# Side-chain swaps in a minibinder against a bacterial COQ10 START domain protein

The site on this bacterial coenzyme Q-binding protein COQ10 START domain-containing protein poses a problem of shape and polarity. A binder must cover a largely nonpolar surface built from a helix, strands and proline-bearing loops, while accommodating scattered charges and backbone groups. The starting design is a 68-residue minibinder with three helices. All structures and binding effects described here are computed, not measured.

Target sequence: MERFEVAENVPLPVDVVWSAHEDVRLLERVSPPFPSVRIKESNIVCGPNSQFTVRVELGGWGVDWQVKITHWDPPICFIDEQVSGPFKFWEHTHHFMPITSESTRIVDSIKYELNPLLDGTVIRLGLEAMFKVRMQNLKQALLSR

Starting binder: KKKKEEEEAKYYIKTFKKAIKKNYSDDVLILIAIFLIALAENYPDYRKEFEELYKALLSELKRRRRRR

The two are predicted to dock like this:
Amino acid sequence: MERFEVAENVPLPVDVVWSAHEDVRLLERVSPPFPSVRIKESNIVCGPNSQFTVRVELGGWGVDWQVKITHWDPPICFIDEQVSGPFKFWEHTHHFMPITSESTRIVDSIKYELNPLLDGTVIRLGLEAMFKVRMQNLKQALLSR
Amino acid sequence: KKKKEEEEAKYYIKTFKKAIKKNYSDDVLILIAIFLIALAENYPDYRKEFEELYKALLSELKRRRRRR
């Protein structure tokens, strides 16, 4: 079982940060611009037990990563887990910690387990890099509202 | 600080260059493609090197499609 965290502070109230995360399209906005990352479902509202499919496409090839929201504690925490995808186990915990009434600490905590055929070093390094980019883009997306 | 970042980027380039040569499934190579672009953003002085690896990976995926 592998785990890591990425965290940033934003000068926004926790309710504003939470509301932005209720839109699953936020994932598309914070992902790197290529390869394409899209939510396949057109009309999804985040909530307890919501399921959605993240589609990653490269030159006509695609991978579907289906996730389900398994914990929903607004405005401080929600968790999504892999239903189907490239990992043996995947859990992404989103924590939103009020620092003041006008500022929030965002923590993305990832736990995962690989299928035996995957190279753990490459996957770990890649995931850490990807979530660092996502957090930076998230902060930019939140501040540009 | 710059020397540490250079050492990290060179390690990642070497590590991912080996990874794209392995006989992974298409799904794993697509996942690695995301990682390469994230690395290019994290290490902008080495963007060209990571993007070259991304292009090599895309070429391999195209080659696999043509053989099918």

Each variant is made from the best design so far, called the parent, and compared with it. Target residues are always labeled as such; all others belong to the binder.

## Ile20Leu

Ile20Leu is predicted to impair binding severely. Ile20, in helix 1, has no lasting contact with the target, and the variant cannot be placed reliably on the site. The contacts do not explain this result, and the parent is kept.

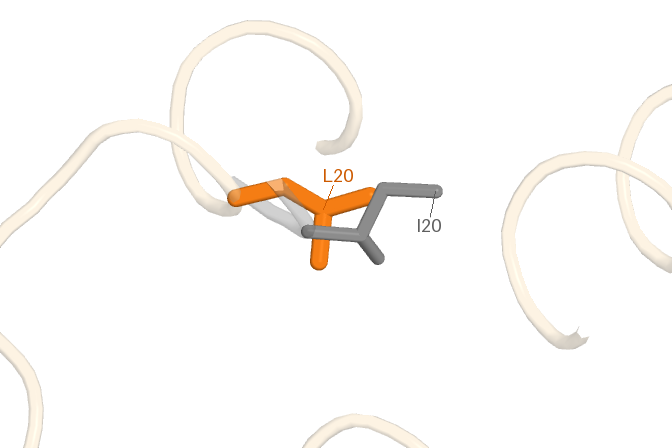
Ile20Leu, with the old side chain gray and the new one orange; target residues, blue in close-ups, are too distant to be drawn here. Throughout, dashed lines are the polar contacts of just the one model drawn; some don't hold up in repeat predictions, and the text doesn't count them.

## Ile34Tyr + Leu39Arg

Ile34Tyr + Leu39Arg is computed to be strongly unfavorable. In the parent's helix 2, Ile34 lies against target Pro35, Val56 and Met130, and Leu39 covers target Ala129. The variant has no dependable bound model. A bulky ring or a charge may suit these nonpolar contacts poorly, but the effects cannot be separated.

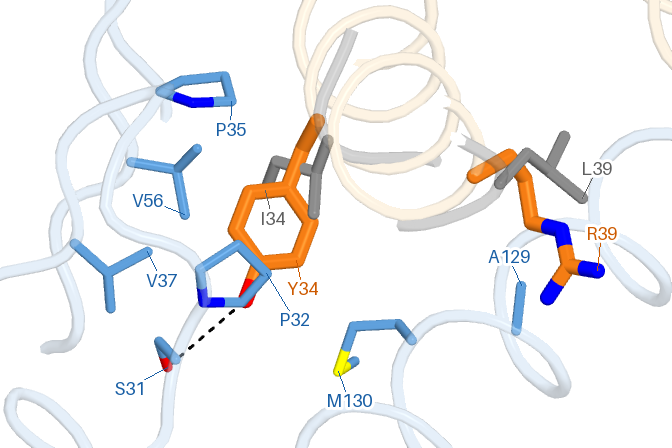
Ile34Tyr + Leu39Arg with target Pro35, Val56, Ala129 and Met130.

## Lys22Asn + Phe35Val + Ile37Trp + Ala38Leu

The predicted effect of Lys22Asn + Phe35Val + Ile37Trp + Ala38Leu is large and negative. In the parent, loop residue Lys22 forms a salt bridge with target Asp119. Phe35 and Ala38 lie along the target helix, and Ile37 meets target Pro32 and Phe34. No convincing complex emerges for the variant, which removes a charge pair and redistributes bulk along helix 2. Any of these swaps could be responsible.

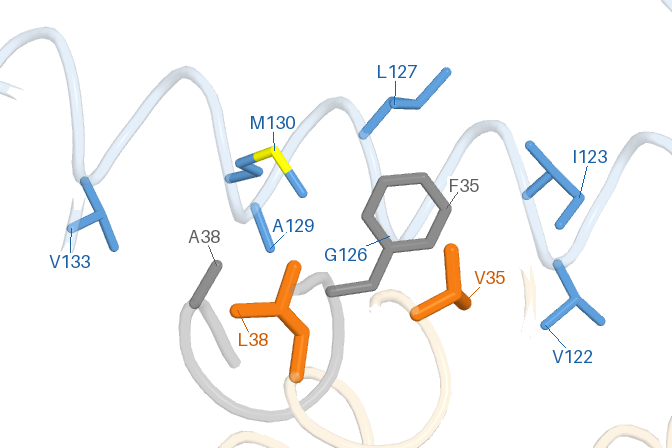
Phe35Val + Ala38Leu beside target Ile123, Gly126, Leu127, Ala129 and Met130.

## Ile34Gln

Ile34Gln is predicted to improve binding greatly. Glutamine keeps isoleucine's neighbors, target Pro35, Val56 and Met130, while Leu31 gains contact with target Phe87 and Tyr54 with target Pro35. A flexible side chain without branching next to the backbone may let the surrounding helices settle better, its methylenes supplying packing while its polar tip can face water. This variant becomes the parent.

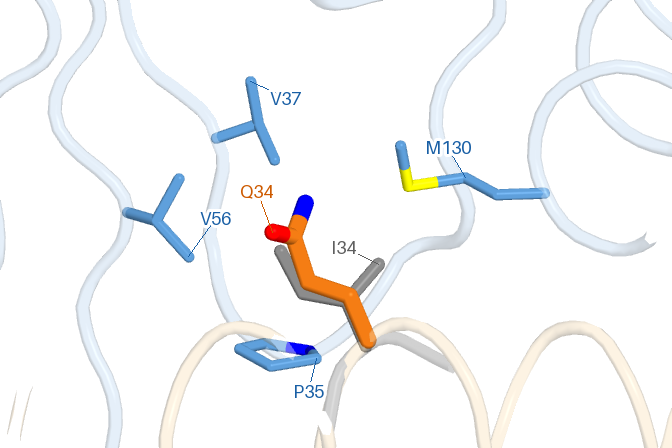
Ile34Gln among target Pro35, Val37, Val56 and Met130.

## Arg65Lys

Arg65Lys leaves predicted binding essentially unchanged. Arg65, in helix 3, rests on target Trp61 and hydrogen-bonds to the backbone of target Gly60. Lysine keeps only the ring contact, suggesting that the hydrogen bond adds little here. The parent retains arginine.

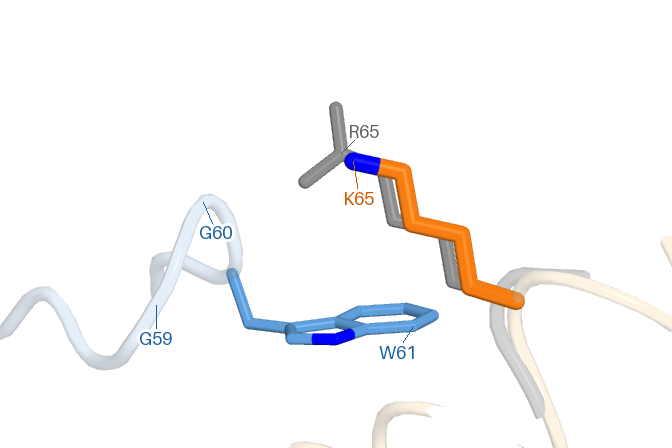
Arg65Lys near target Gly59, Gly60 and Trp61.

## Ala38Phe + Tyr54Phe

Ala38Phe + Tyr54Phe is predicted to diminish binding sharply. Ala38 sits against target Ala129 and Met130, whereas phenylalanine meets target Pro32, Met130 and Val133. In helix 3, position 54 loses its hydroxyl and its contact with target Pro35. Asp26, Val28 and Ile30 also lose contacts, so the large ring at 38 may lever helix 2 away, although neither swap is isolated. Both are dropped.

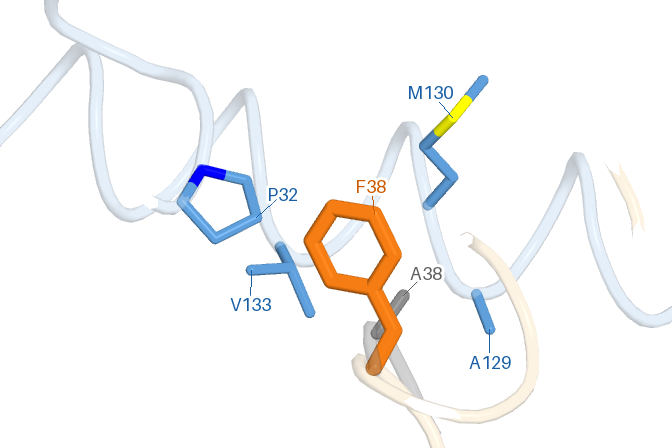
Ala38Phe with target Pro32, Ala129, Met130 and Val133.

## Ala19Asn

Ala19Asn is computed to be highly unfavorable. Ala19, in helix 1, touches target Val122. Asparagine keeps that contact and reaches target Asp119, while Leu61 parts from target Leu58. A larger, polar group probably fits poorly where a methyl meets valine, and alanine stays.

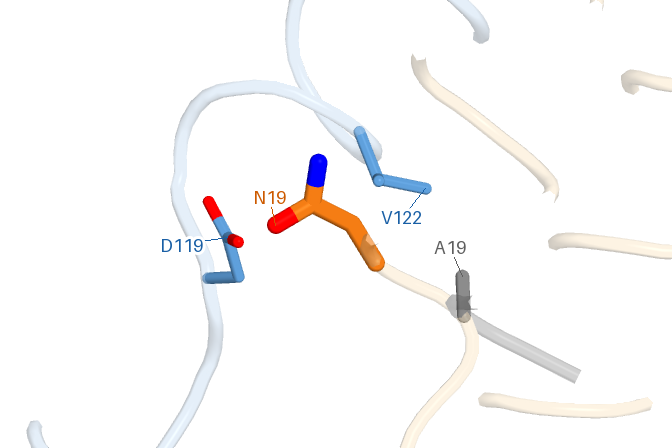
Ala19Asn beside target Asp119 and Val122.

## Asp26Pro + Leu57Ile

Asp26Pro + Leu57Ile is predicted to boost binding. Proline, like aspartate, contacts target Trp61. Ile57 grazes target Leu58, where Leu57 has no persistent contact, and Lys62 gains target Gly59. Proline is well tolerated at the start of a helix and offers a nonpolar ring to tryptophan, a plausible benefit, but the credit belongs to the pair. Both swaps enter the parent.

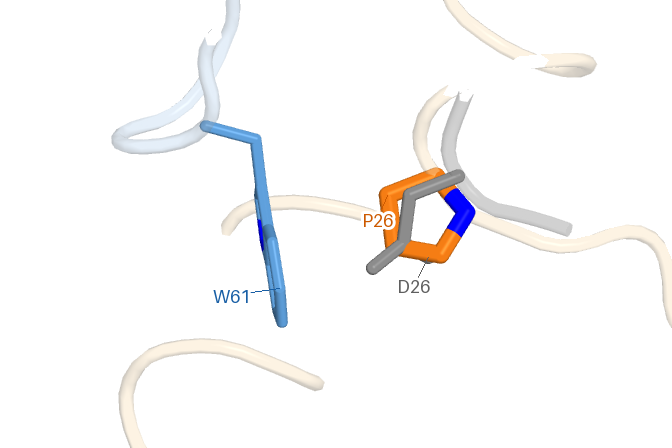
Asp26Pro next to target Trp61.

## Asp27Glu + Ile32Gln + Gln34Leu + Tyr54Ser

For Asp27Glu + Ile32Gln + Gln34Leu + Tyr54Ser, the predicted effect is strongly negative. Positions 27 and 32 still meet target Val63 and Val122, respectively. Leu34 keeps target Pro35 but trades target Val56 for target Pro32 and Met130. Tyr54 spans target Phe34, Pro35 and Leu58, whereas serine only brushes the phenylalanine. Loss of this aromatic cover may contribute, as may the return to a nonpolar residue at 34. The parent stands.

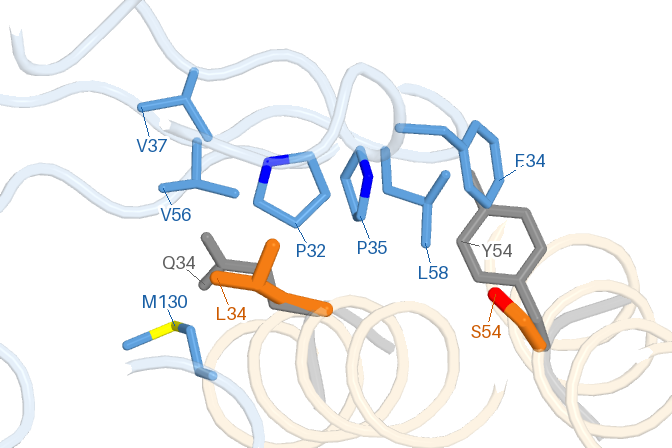
Gln34Leu + Tyr54Ser with target Pro32, Phe34, Pro35, Val56, Leu58 and Met130.

## Tyr12Glu + Ile30Phe

Tyr12Glu + Ile30Phe is predicted to impair binding greatly. In the parent, Tyr12 of helix 1 covers target Leu125, and Ile30 nestles among target Val56, Leu58, Trp61, Gly62 and Val63. The variant's placement is uncertain. Phenylalanine may overfill the space against the strands, or glutamate may be a poor partner for leucine.

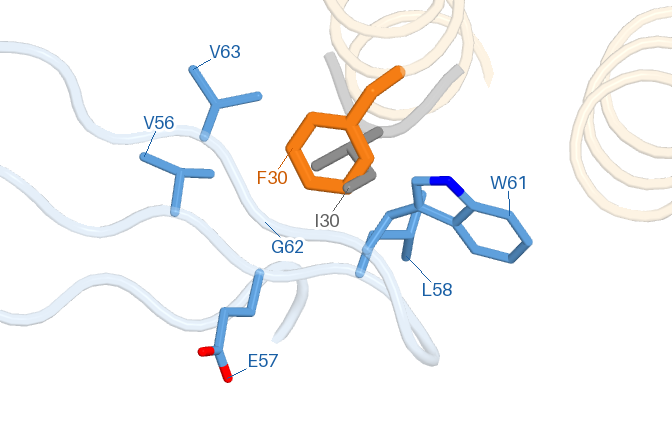
Ile30Phe against target Val56, Leu58, Trp61 and Val63.

## Leu39Glu

On its own, Leu39Glu is computed to be very unfavorable. Leucine contacts target Ala129, while glutamate yields no trustworthy bound arrangement. Together with the earlier variant containing Leu39Arg, this suggests that the position tolerates charge poorly, perhaps because a charged group must shed water there.

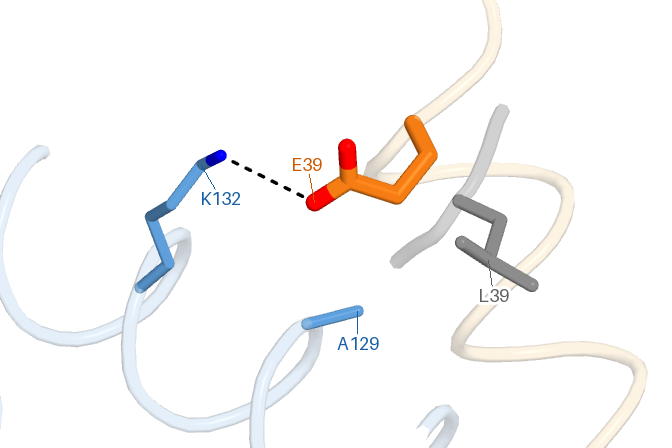
Leu39Glu near target Ala129 and Lys132.

## Gln34Tyr + Tyr54Phe + Ile57Val + Lys62Arg

Gln34Tyr + Tyr54Phe + Ile57Val + Lys62Arg is predicted to diminish binding. Tyr34 adds target Pro32, Val37 and Met130 to glutamine's contacts, and Phe54 and Arg62 preserve those of their predecessors. Both Val57 and Ile30, however, lose touch with target Leu58. Extra bulk at 34 may come at the expense of neighboring packing, though the cause is not isolated. None of the swaps is kept.

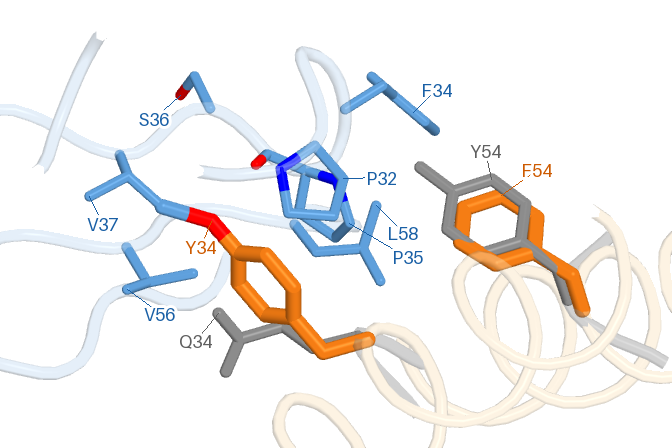
Gln34Tyr + Tyr54Phe with target Pro32, Phe34, Pro35, Val37, Val56 and Leu58.

## Thr15Val

The predicted effect of Thr15Val is negligible. Threonine, in helix 1, lightly contacts target Val122 and Leu125, and valine just reaches target Thr121 and Val122. The position seems too peripheral for replacing a hydroxyl with a methyl to matter, and Thr15 remains.

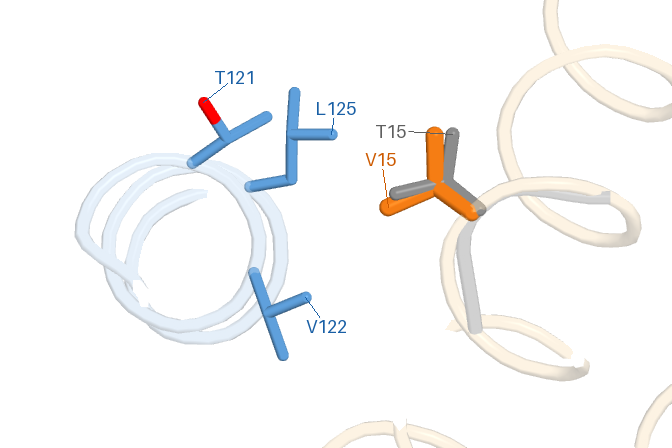
Thr15Val near target Thr121, Val122 and Leu125.

## Tyr24Val + Tyr54Trp

Tyr24Val + Tyr54Trp is computed to be unfavorable. Loop residue Tyr24 leans on target Leu118 and hydrogen-bonds to the backbone of target Asp119; the shorter valine does neither. Trp54 retains target Phe34 and Leu58 but loses target Pro35, and Ile30 slips off target Leu58. Either swap could account for the decline, and the parent keeps both tyrosines.

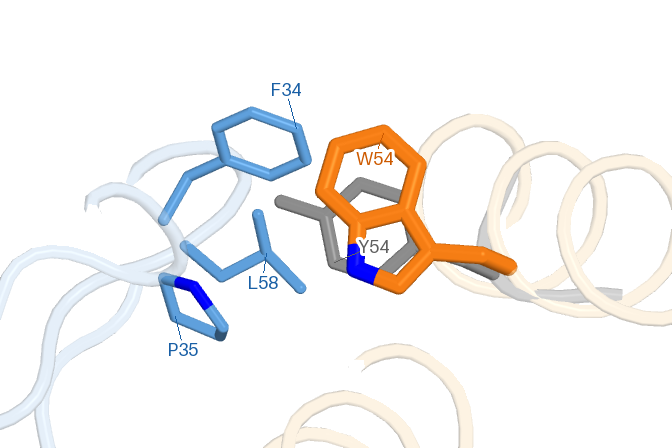
Tyr54Trp beside target Phe34, Pro35 and Leu58.

## Phe35Leu + Glu41Arg

Phe35Leu + Glu41Arg has a large negative predicted effect. Leu35 still meets target Ile123, Gly126, Leu127 and Met130, and Arg41 still meets target Val133. Elsewhere, Ala19 and Ile32 leave target Val122 and Tyr24 loses its hydrogen bond, although Thr15 and Asn42 gain packing. A flat ring may fit over the target glycine better than leucine does, or the charge reversal at 41 may be costly. The pair is discarded.

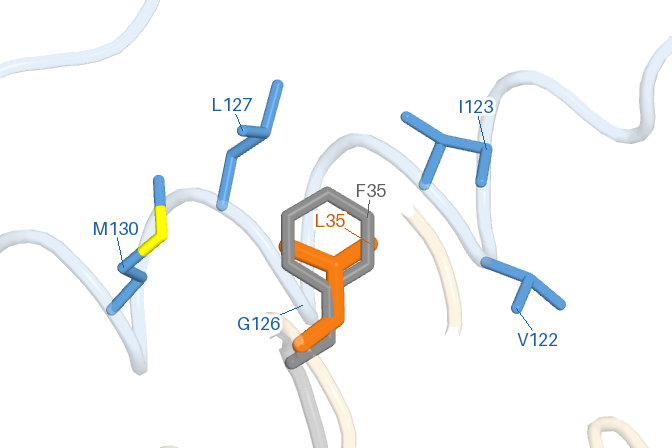
Phe35Leu against target Ile123, Gly126, Leu127 and Met130.

## Tyr12Met + Asn42Leu + Arg65Lys + Arg68Gln

Tyr12Met + Asn42Leu + Arg65Lys + Arg68Gln is computed to be favorable. Met12 stays on target Leu125, now joined by Phe16. In helix 2, Leu42 exchanges asparagine's hydrogen bond to the backbone of target Ala129 for packing against target Ala129, Lys132 and Val133. Lys65 here preserves the hydrogen bond to target Gly60, and the terminal Gln68 gains target Trp61. Broader nonpolar coverage is a plausible explanation. Arg65Lys alone is predicted to be neutral in an earlier parent, but the other swaps are not separated. All four are carried forward.

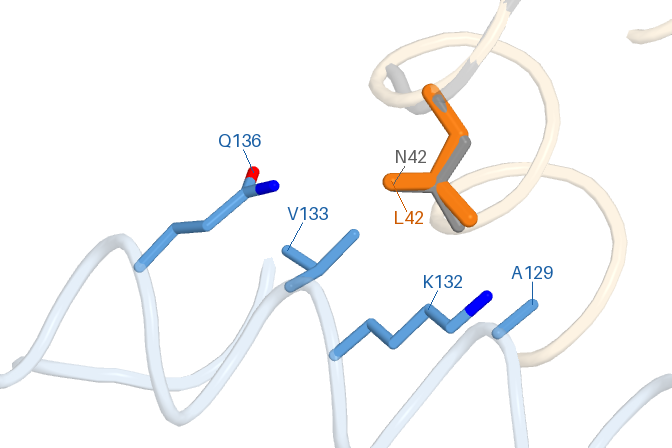
Asn42Leu with target Ala129, Lys132, Val133 and Gln136.

## Gln34Arg + Ala38Ser

Gln34Arg + Ala38Ser is computed to be roughly neutral. Arginine keeps target Pro35 and Val56 and adds target Met130, while serine matches alanine's contacts with target Ala129, Met130 and Val133. Unless their effects cancel, this suggests that 34 accepts another flexible, polar-tipped chain and 38 another small one. The parent is unchanged.

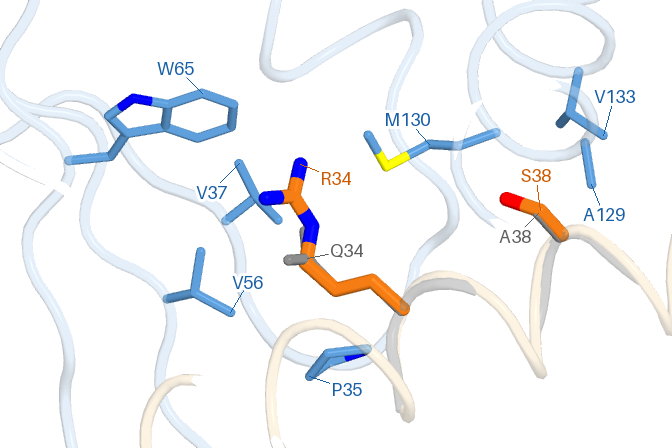
Gln34Arg + Ala38Ser among target Pro35, Val56, Ala129, Met130 and Val133.

## The resulting design and what the target favors

The best design carries Tyr12Met + Asp26Pro + Ile34Gln + Asn42Leu + Leu57Ile + Arg65Lys + Arg68Gln. It is predicted to bind far better than the starting design, and its interface is modelled with confidence.

Final binder: KKKKEEEEAKYMIKTFKKAIKKNYSPDVLILIAQFLIALAELYPDYRKEFEELYKAILSELKRRKRRQ

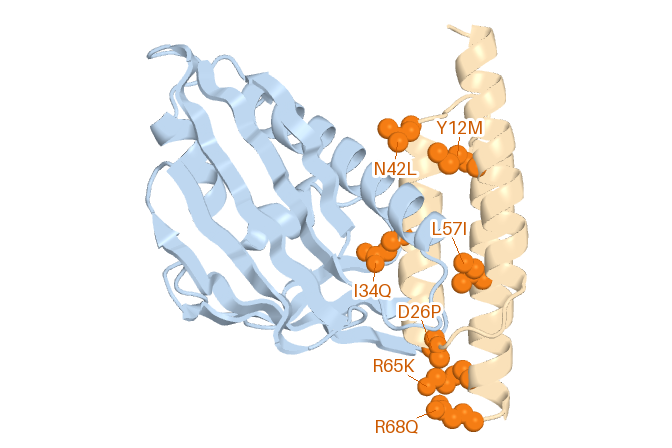
The final complex, with the target pale blue, the binder pale orange and side chains that differ from the start as orange spheres.

The predictions favor a largely nonpolar helix 2 at the center of the interface: Ile30 against the target strands, Ile37 against the proline-rich loop, and Phe35, a small residue at 38, Leu39 and Leu42 along the target helix. Position 34 stands out in favoring a flexible chain with a polar end, with glutamine giving the only gain traced to a single swap. On one flank, Met12, Phe16 and Ala19 cover the target helix while Lys22 and Tyr24 engage the preceding target loop. On the other, Tyr54 bridges target loops, and Pro26 and the end of helix 3 surround target Trp61.

The predictions most directly disfavor asparagine at 19, glutamate at 39 and even the conservative leucine at 20. Combined swaps argue, less conclusively, against bulky residues at 30 and 38, tyrosine or leucine at 34, and removal of the aromatic rings at 24, 35 and 54.